An exposed strand edge poses a double chemical problem: a partner must satisfy its backbone hydrogen bonds while covering the nonpolar side chains alongside. The target, an archaeal metallo-beta-lactamase domain-containing protein, offers such edges to a 92-residue minibinder. All structures, and all reported gains, losses and neutral effects, are computational estimates.

Target sequence: MIKIVFLGTSSMVPTKDRNHSALLLKYKKENILIDCGEGTQRQMRIIGEKPTKITRVLITHWHGDHVLGLPGLLQTLAASNYQNELTIYGPEGTKKRIEYMFKAFSFAGDISLEIVEIINDGKFFENDDFILEAYNLKHKIPCIGFRFVEKDKRRINKNLLKKYKILSLNCPRRSLYCNKSEC

Starting binder: MIEHEFDMAADDLQEQVDEFRELLEEEGLSNVEVELIEDDDGDRMIIIEIDVEADISIAPDDDEDAYFVVMIVNRNDNGEEVEILLRVRFAR

This is the structural model for those sequences.
């Protein structure tokens, strides 16, 4: 079972005008956070999702509404004795931006981070259960679209993202409808 | 194909979720569930659960008001593949 949670908040005041972007993708033991806007960890707690259970963070781009919650998340993990190494994936420049964030703030505790800048399109993670792919998008700043693929799933759909003005998905490994599990 | 939008700030967001649920039913996607959660402070979250295999693509869309465009490829109750395109706006 795959669970997708759109984490959005209403207004910074008691109106509905809030600018917070994050998505939580849950699959088996994975809790993959895509972006981390302001308020993300509070919203996770509202639905009973603990920030300490996040396994990976994927950053699409570094506009503030997609990343302003990240310092608070990392502070929470560092203070909560997060025992694993957290891997953060993002576009070119992500490592330097996170380095500056740690220079800008005093953090209590330590957290082990691996920071992976995604330069080339295609697969960047694989285990026995799923594949993560990334594709550079034409955007005002460096930007990535992400793809989650269950193993044994037939792949059918690179061109549809382009059709709907989701920036082009340059998947180097086109898997047509007839894949290994069907043949 | 299902195309749908969630405006997370809209007064009628529950209606938008109900409409999406109807589209899922029309396409025979009984393996996909959707729920709106709203707390006392007005925070809103949409949860989509998929019981079977899916191929999921996620990208930002800052050319317009939408913050995410999400595409889901899933099989319906007849074994046919159905494409779902969601535009999700969080705030202005």
């Amino acid at each position: 079972m795959i669970k997708i949670v759109f984490l959005g908040t209403s207004s910074m005041v008691p109106t509905k005008d809030r600018n917070h972007s994050a998505l939580l993708l849950k699959y088996k033991k994975e809790n993959i956070l895509i972006d981390c806007g302001e308020g993300t960890q509070r919203q996770m707690r509202i639905i009973g999702e603990k920030p300490t259970k996040i396994t990976r963070v994927l950053i699409t781009h570094w506009h503030g509404d997609h990343v302003l919650g990240l310092p608070g998340l990392l502070q929470t993990l560092a203070a909560s004795n997060y025992q694993n190494e957290l891997t953060i994936y993002g576009p070119e420049g992500t490592k330097k931006r996170i380095e500056y964030m740690f220079k800008a703030f005093s953090f209590a505790g330590d957290i082990s981070l691996e920071i992976v800048e995604i330069i080339n399109d295609g697969k960047f993670f694989e285990n026995d259960d799923f594949i993560l792919e990334a594709y550079n998008l034409k955007h005002k700043i460096p930007c990535i679209g992400f793809r989650f693929v269950e193993k044994d799933k037939r792949r059918i759909n690179k061109n549809l993202l382009k059709k709907y003005k989701i920036l082009s998905l340059n998947c180097p490994r086109r898997s047509l409808y007839c894949n290994k599990s069907e043949c | 194909m299902i195309e749908h939008e969630f405006d997370m700030a809209a007064d009628d967001l529950q209606e938008q979720v109900d409409e999406f649920r109807e589209l899922l039913e029309e396409e025979g996607l009984s393996n996909v569930e959707v729920e709106l959660i709203e707390d006392d402070d007005g925070d809103r979250m949409i949860i989509i659960e998929i019981d079977v295999e899916a191929d999921i693509s996620i990208a930002p869309d800052d050319d317009e008001d939408a913050y995410f465009v999400v595409m889901i490829v899933n099989r319906n109750d007849n074994g046919e593949e159905v494409e779902i395109l969601l535009r999700v706006r969080f705030a202005r």

The binder's third strand pairs with the target's N-terminal strand, and its fourth with the strand bearing target Phe146 and Phe148. Each variant is built on and compared with the current lead, initially the starting binder. Residues belong to the binder unless marked as the target's.

## Variant 1: R92M

The terminal Arg92 grazes target Asp17. Taken on its own, R92M appears binding-neutral in the prediction. Methionine only brushes target Pro14, Thr15 and Lys16, suggesting that the charge contributes little.

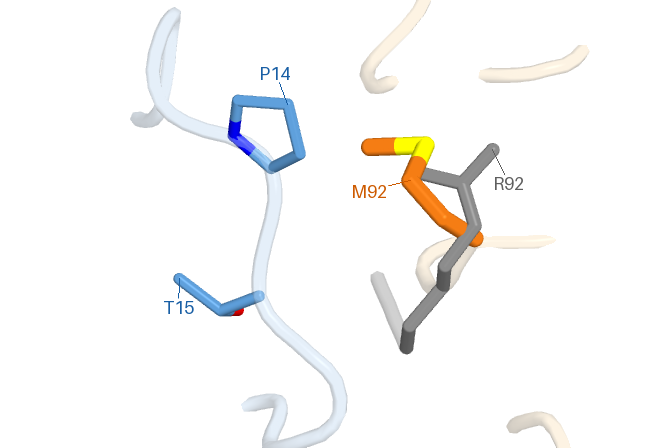
R92M near target Pro14 and Thr15, with the old binder overlaid on the new pose (old side chain gray, new orange, target blue). In every panel, a dashed line is a polar contact in that particular model; the text goes by what most predictions agree on, which may be fewer bonds.

## Variant 2: E81Q

Glu81, in the sixth strand, lightly touches target Ile156. Placed in the current lead, E81Q leaves predicted binding about where it was. The amide remains peripheral, skimming target Arg155, Ile156 and Asn157.

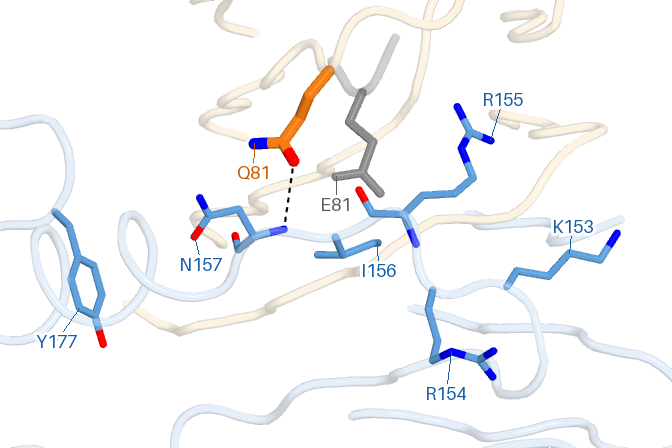
E81Q near target Arg155, Ile156 and Asn157.

## Variant 3: M45F

Met45, in the third strand, rests against target Leu7, Gln43, Ile46 and Ile47. With M45F, predicted binding improves. Phenylalanine keeps the same partners, so its broad, rigid ring probably fills this largely nonpolar site between strand and helix more fully. This variant becomes the current lead.

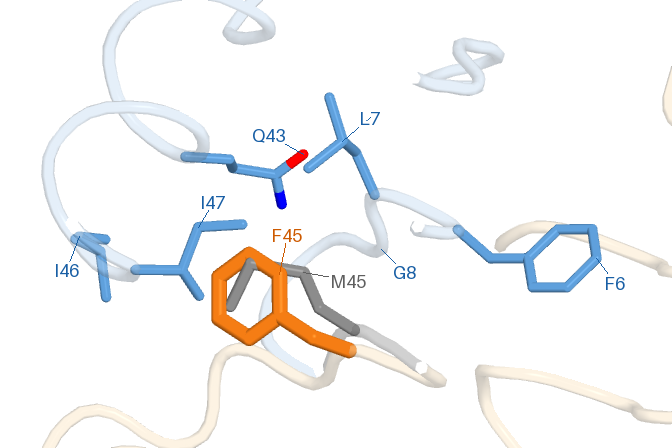
M45F among target Leu7, Gln43, Ile46 and Ile47.

## Variant 4: M8F and L85Q

Loop residue Met8 grazes target Phe6 and Gly8, while Leu85 has no persistent partner. Introducing M8F and L85Q produces no clear shift in modelled binding. Phe8 settles against both target residues and Gln85 stays free, but contacts lost elsewhere may offset the closer fit.

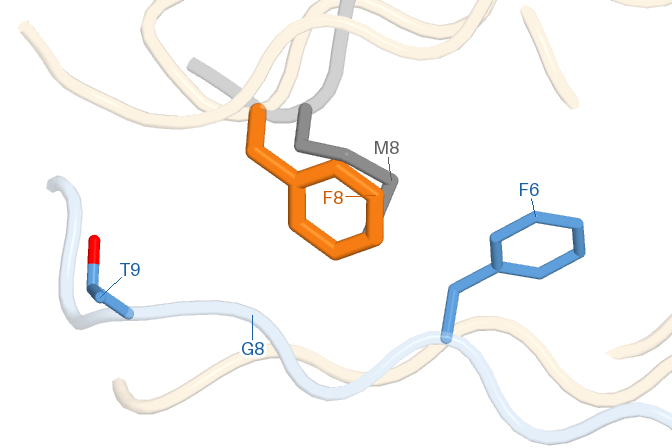
M8F beside target Phe6, Gly8 and Thr9.

## Variant 5: A54L and E81D

Loop residue Ala54 brushes target Ile2, Phe148 and Glu150, and Glu81 now forms a salt bridge with target Lys158. Together, A54L and E81D are predicted to disfavor binding. Leucine grazes target Val149 and Lys153 instead, and the shorter aspartate loses the bridge. Loop crowding or the lost ion pair could be responsible.

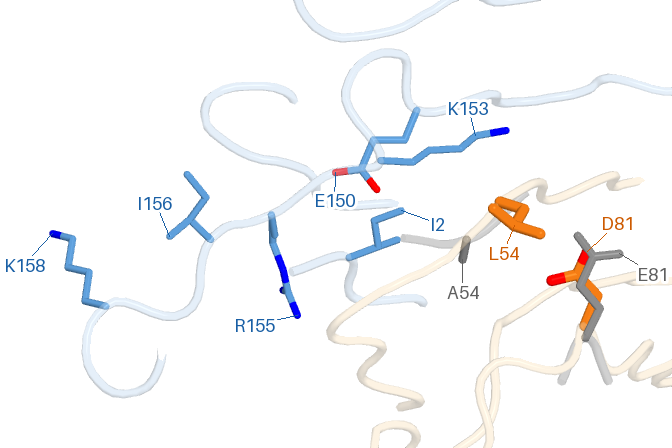
A54L and E81D with target Ile2, Glu150, Lys153 and Lys158.

## Variant 6: H4Q

His4, in the first strand, makes no lasting target contact. In the current lead, H4Q leaves computed binding essentially unchanged. Glutamine is equally uninvolved, consistent with a position outside the interface.

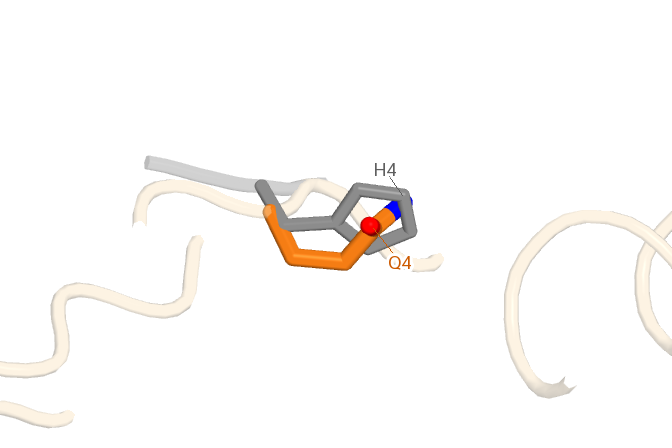
H4Q, with no target residue close enough to be drawn.

## Variant 7: A66N

Loop residue Ala66 lies at the fringe of target Asn19, Ser21 and Asp65. With A66N, predicted binding holds. Asparagine only brushes target Asn19, apparently finding no hydrogen-bond partner there.

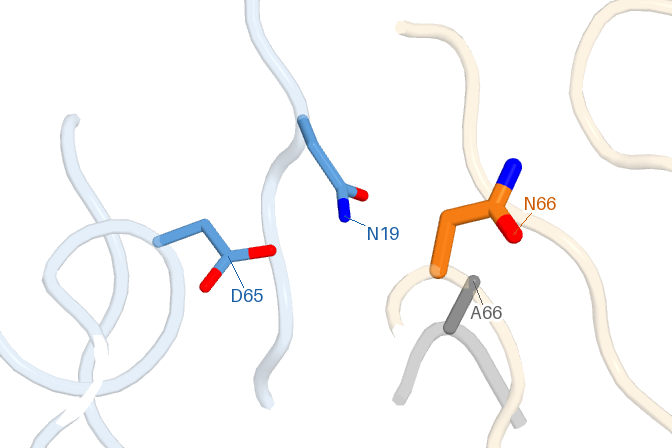
A66N near target Asn19 and Asp65.

## Variant 8: D43E and A66F

Asp43, in the third strand, forms a salt bridge with target Arg42, hydrogen-bonds to target Gln43 and the Ser10 backbone, and touches target Ile46. Ala66 is peripheral. Introducing D43E and A66F brings no clear change in expected binding. Glutamate retains only the target Arg42 and Gln43 interactions, which may suffice, and Phe66 finds no stable partner.

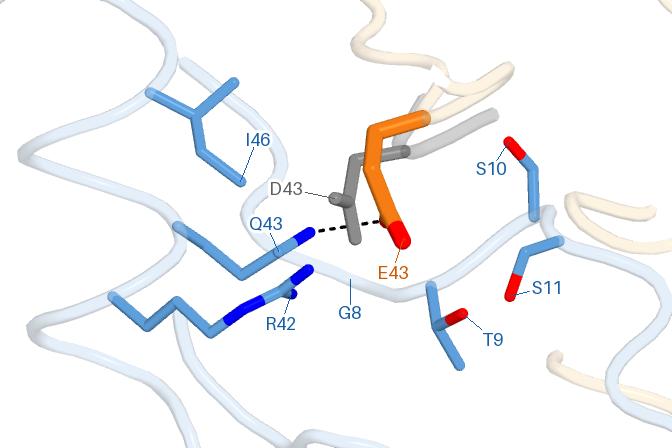
D43E with target Ser10, Arg42, Gln43 and Ile46.

## Variant 9: I56Y and R92G

Ile56, in the fourth strand, lies against target Ile2 and Ile4 and pairs with the backbone of target Phe148. The Arg92 backbone here hydrogen-bonds to target Asn19. Together, I56Y and R92G are predicted to weaken binding greatly.

Tyrosine keeps its predecessor's contacts and also leans on target Phe148, while Gly92 disengages. The contacts hardly explain so large a decline. A bulky, polar-tipped ring may strain this nonpolar site, or glycine may loosen the terminus, but neither mutation is isolated.

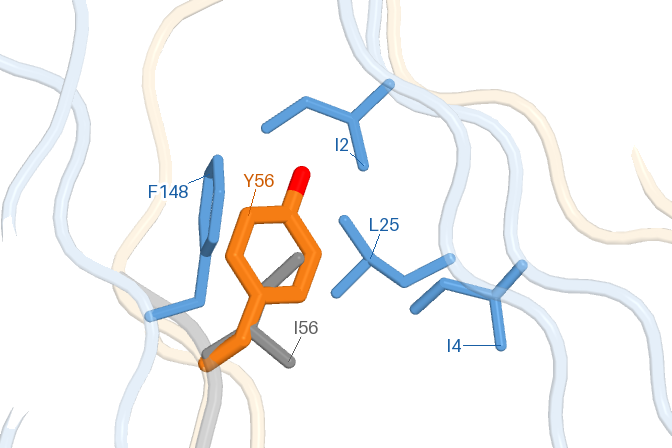
I56Y among target Ile2, Ile4, Leu25 and Phe148.

## Variant 10: E38L and I47V

Glu38, in the second strand, grazes target Ser11, and Ile47, in the third, contacts target Lys3 and Val5. Placed in the current lead, E38L and I47V leave modelled binding much the same. Leu38 loses touch, while valine keeps both partners, probably because it preserves the branched shape suited to a strand.

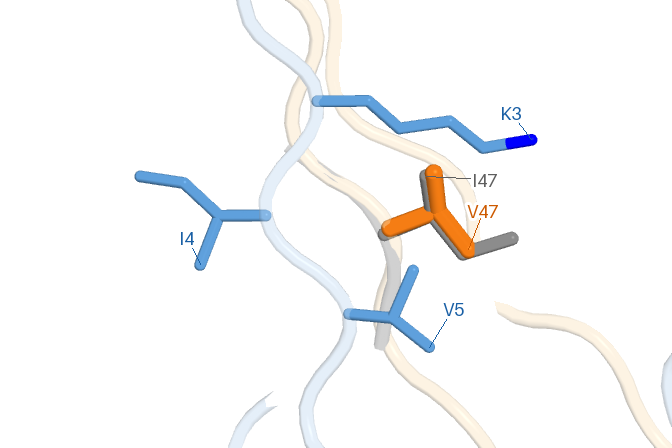
I47V beside target Lys3, Ile4 and Val5.

## Variant 11: D41A

The backbone of loop residue Asp41 hydrogen-bonds to target Ser10. With D41A, predicted binding holds. Alanine makes no lasting contact, so neither that bond nor the carboxylate seems essential.

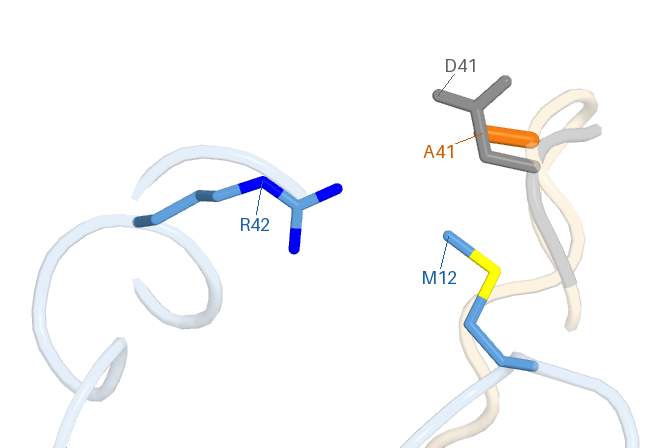
D41A near target Met12 and Arg42.

## Variant 12: A9P and D39T

Loop residue Ala9 brushes target Ser11, and Asp39, in the second strand, rests against target Ile46. Introducing A9P and D39T improves predicted binding. Proline sits against target Thr9, while threonine only grazes target Ile46.

Asp51 gains a backbone pairing with target Met1, although Arg44 loses one with target Gly8. Proline may stiffen its loop and threonine may favor the strand, but their contributions cannot be separated. Both join Phe45 in the current lead.

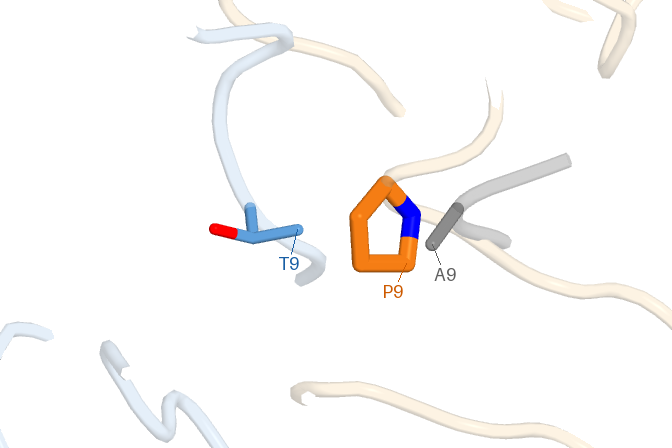
A9P beside target Thr9.

## Variant 13: I48K

Ile48, in the third strand, pairs with the backbone of target Ile4 and lies against target Phe6. Taken on its own, I48K is predicted to disfavor binding. The backbone pairing survives, but the contact with the ring disappears. A flexible, charged side chain is probably a poor cover for this nonpolar surface.

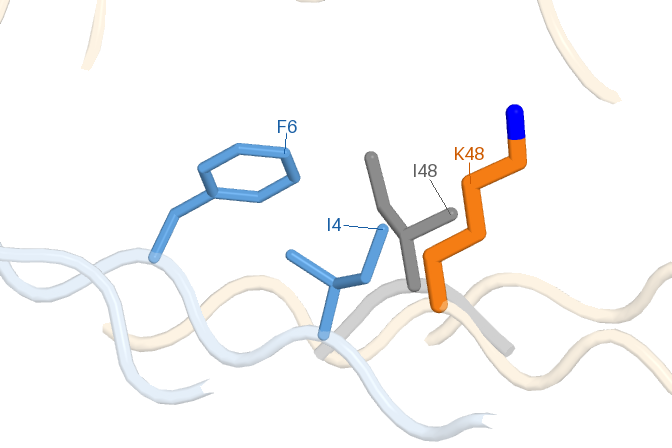
I48K beside target Ile4 and Phe6.

## Variant 14: F68Y

Phe68, in the fifth strand, nestles among target Ser21, Ala22, Leu23, Asp35 and His66. In the current lead, F68Y leaves computed binding roughly unchanged. The binder nevertheless repositions, and tyrosine has no stable partner. The hydroxyl may not fit the original pocket, with new contacts elsewhere compensating.

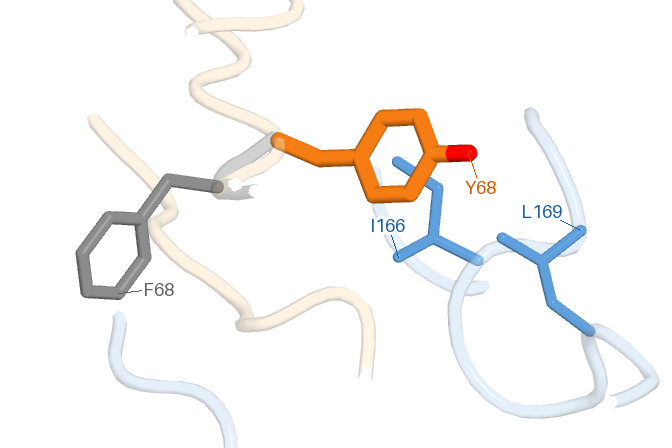
F68Y near target Ile166 and Leu169, with the old binder overlaid on the new pose.

## Variant 15: D51G and D61N

Loop residue Asp51 pairs with the backbone of target Met1, and Asp61, in another loop, grazes target His139. With D51G and D61N, predicted binding holds. Glycine keeps the pairing, which needs no side chain, and asparagine only skims target His139 and Leu169.

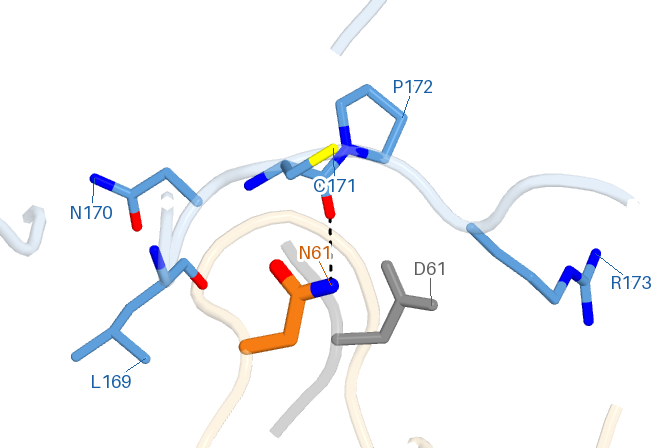
D61N near target Leu169, Asn170 and Cys171.

## Variant 16: I50Y and F90Y

Ile50, in the third strand, meets target Ile2 through backbone and side chain. Loop residue Phe90 lies among target Phe6, Leu7, Gly8, His20, Ser21 and Ala22. Introducing I50Y and F90Y lowers predicted binding.

Tyr50 additionally reaches target Ile4. Tyr90 hydrogen-bonds to the backbone of target Ala22 but loses target Phe6 and Leu7. That exchange may be unfavorable, although added bulk at position 50 could also be responsible.

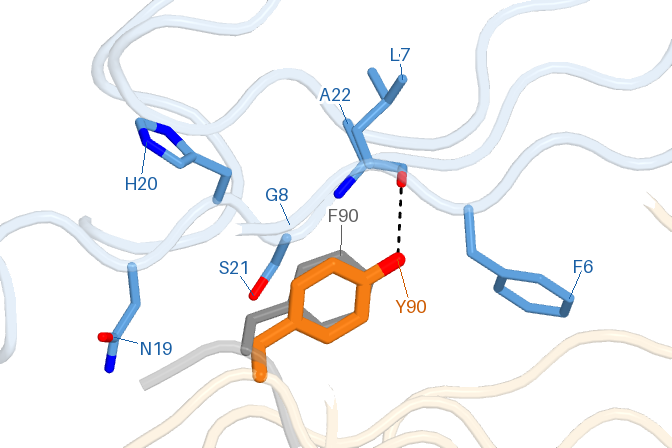
F90Y with target Phe6, Leu7, Gly8, His20, Ser21 and Ala22.

## Variant 17: F68Y and R92N

Phe68 occupies its pocket by target Leu23 and His66, while Arg92 now lacks a persistent partner. Together, F68Y and R92N appear binding-neutral in the prediction. The binder again moves, with Tyr68 against target Ile166 and Leu169 and Asn92 free. This supports the inference that tyrosine favors a different arrangement.

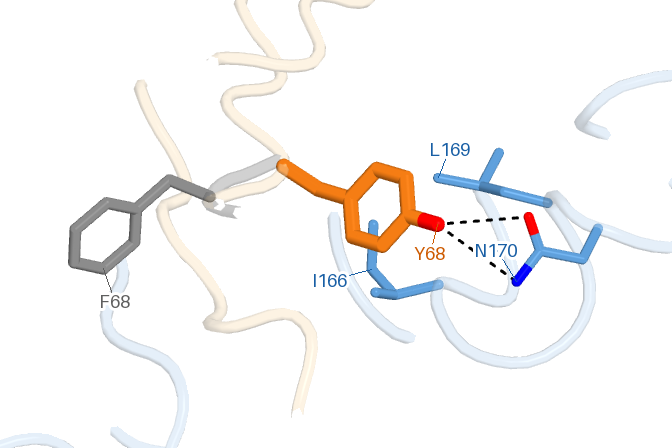
F68Y near target Ile166, Leu169 and Asn170, with the old binder overlaid on the new pose.

## What the predictions favor

The best design overall is variant 12, carrying A9P, D39T and M45F. Its interface is modelled with confidence, and it is predicted to bind better than the starting binder.

Final binder: MIEHEFDMPADDLQEQVDEFRELLEEEGLSNVEVELIETDDGDRFIIIEIDVEADISIAPDDDEDAYFVVMIVNRNDNGEEVEILLRVRFAR

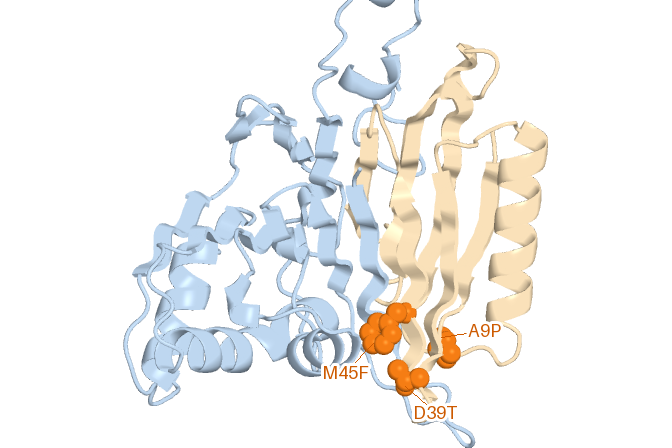
The final complex, with the target pale blue, the binder pale orange and side chains differing from the start as orange spheres.

The predictions favor backbone pairing along both target edges, through positions 46, 48 and 50 on one side and 54, 56 and 58 on the other, supported by branched nonpolar side chains such as Ile48, Ile56 and Ile58. Phenylalanine is preferred to methionine at 45, and Pro9 and Thr39 are favored as a pair. Asp43, Glu49 and Asp55 supply salt bridges to target Arg42, Lys3 and Arg147, though their necessity is untested. Phe68 and Phe90 fill sites beside target Ser21 and Ala22; tyrosine at 68 changes the pose without a predicted gain.

The clearest thing to avoid is lysine at 48, against target Phe6. The pairs I56Y with R92G, I50Y with F90Y, and A54L with E81D are also disfavored, the first strongly, without blame falling on a single mutation. Peripheral positions such as 4, 41 and 66 tolerate the substitutions tried but offer no predicted benefit.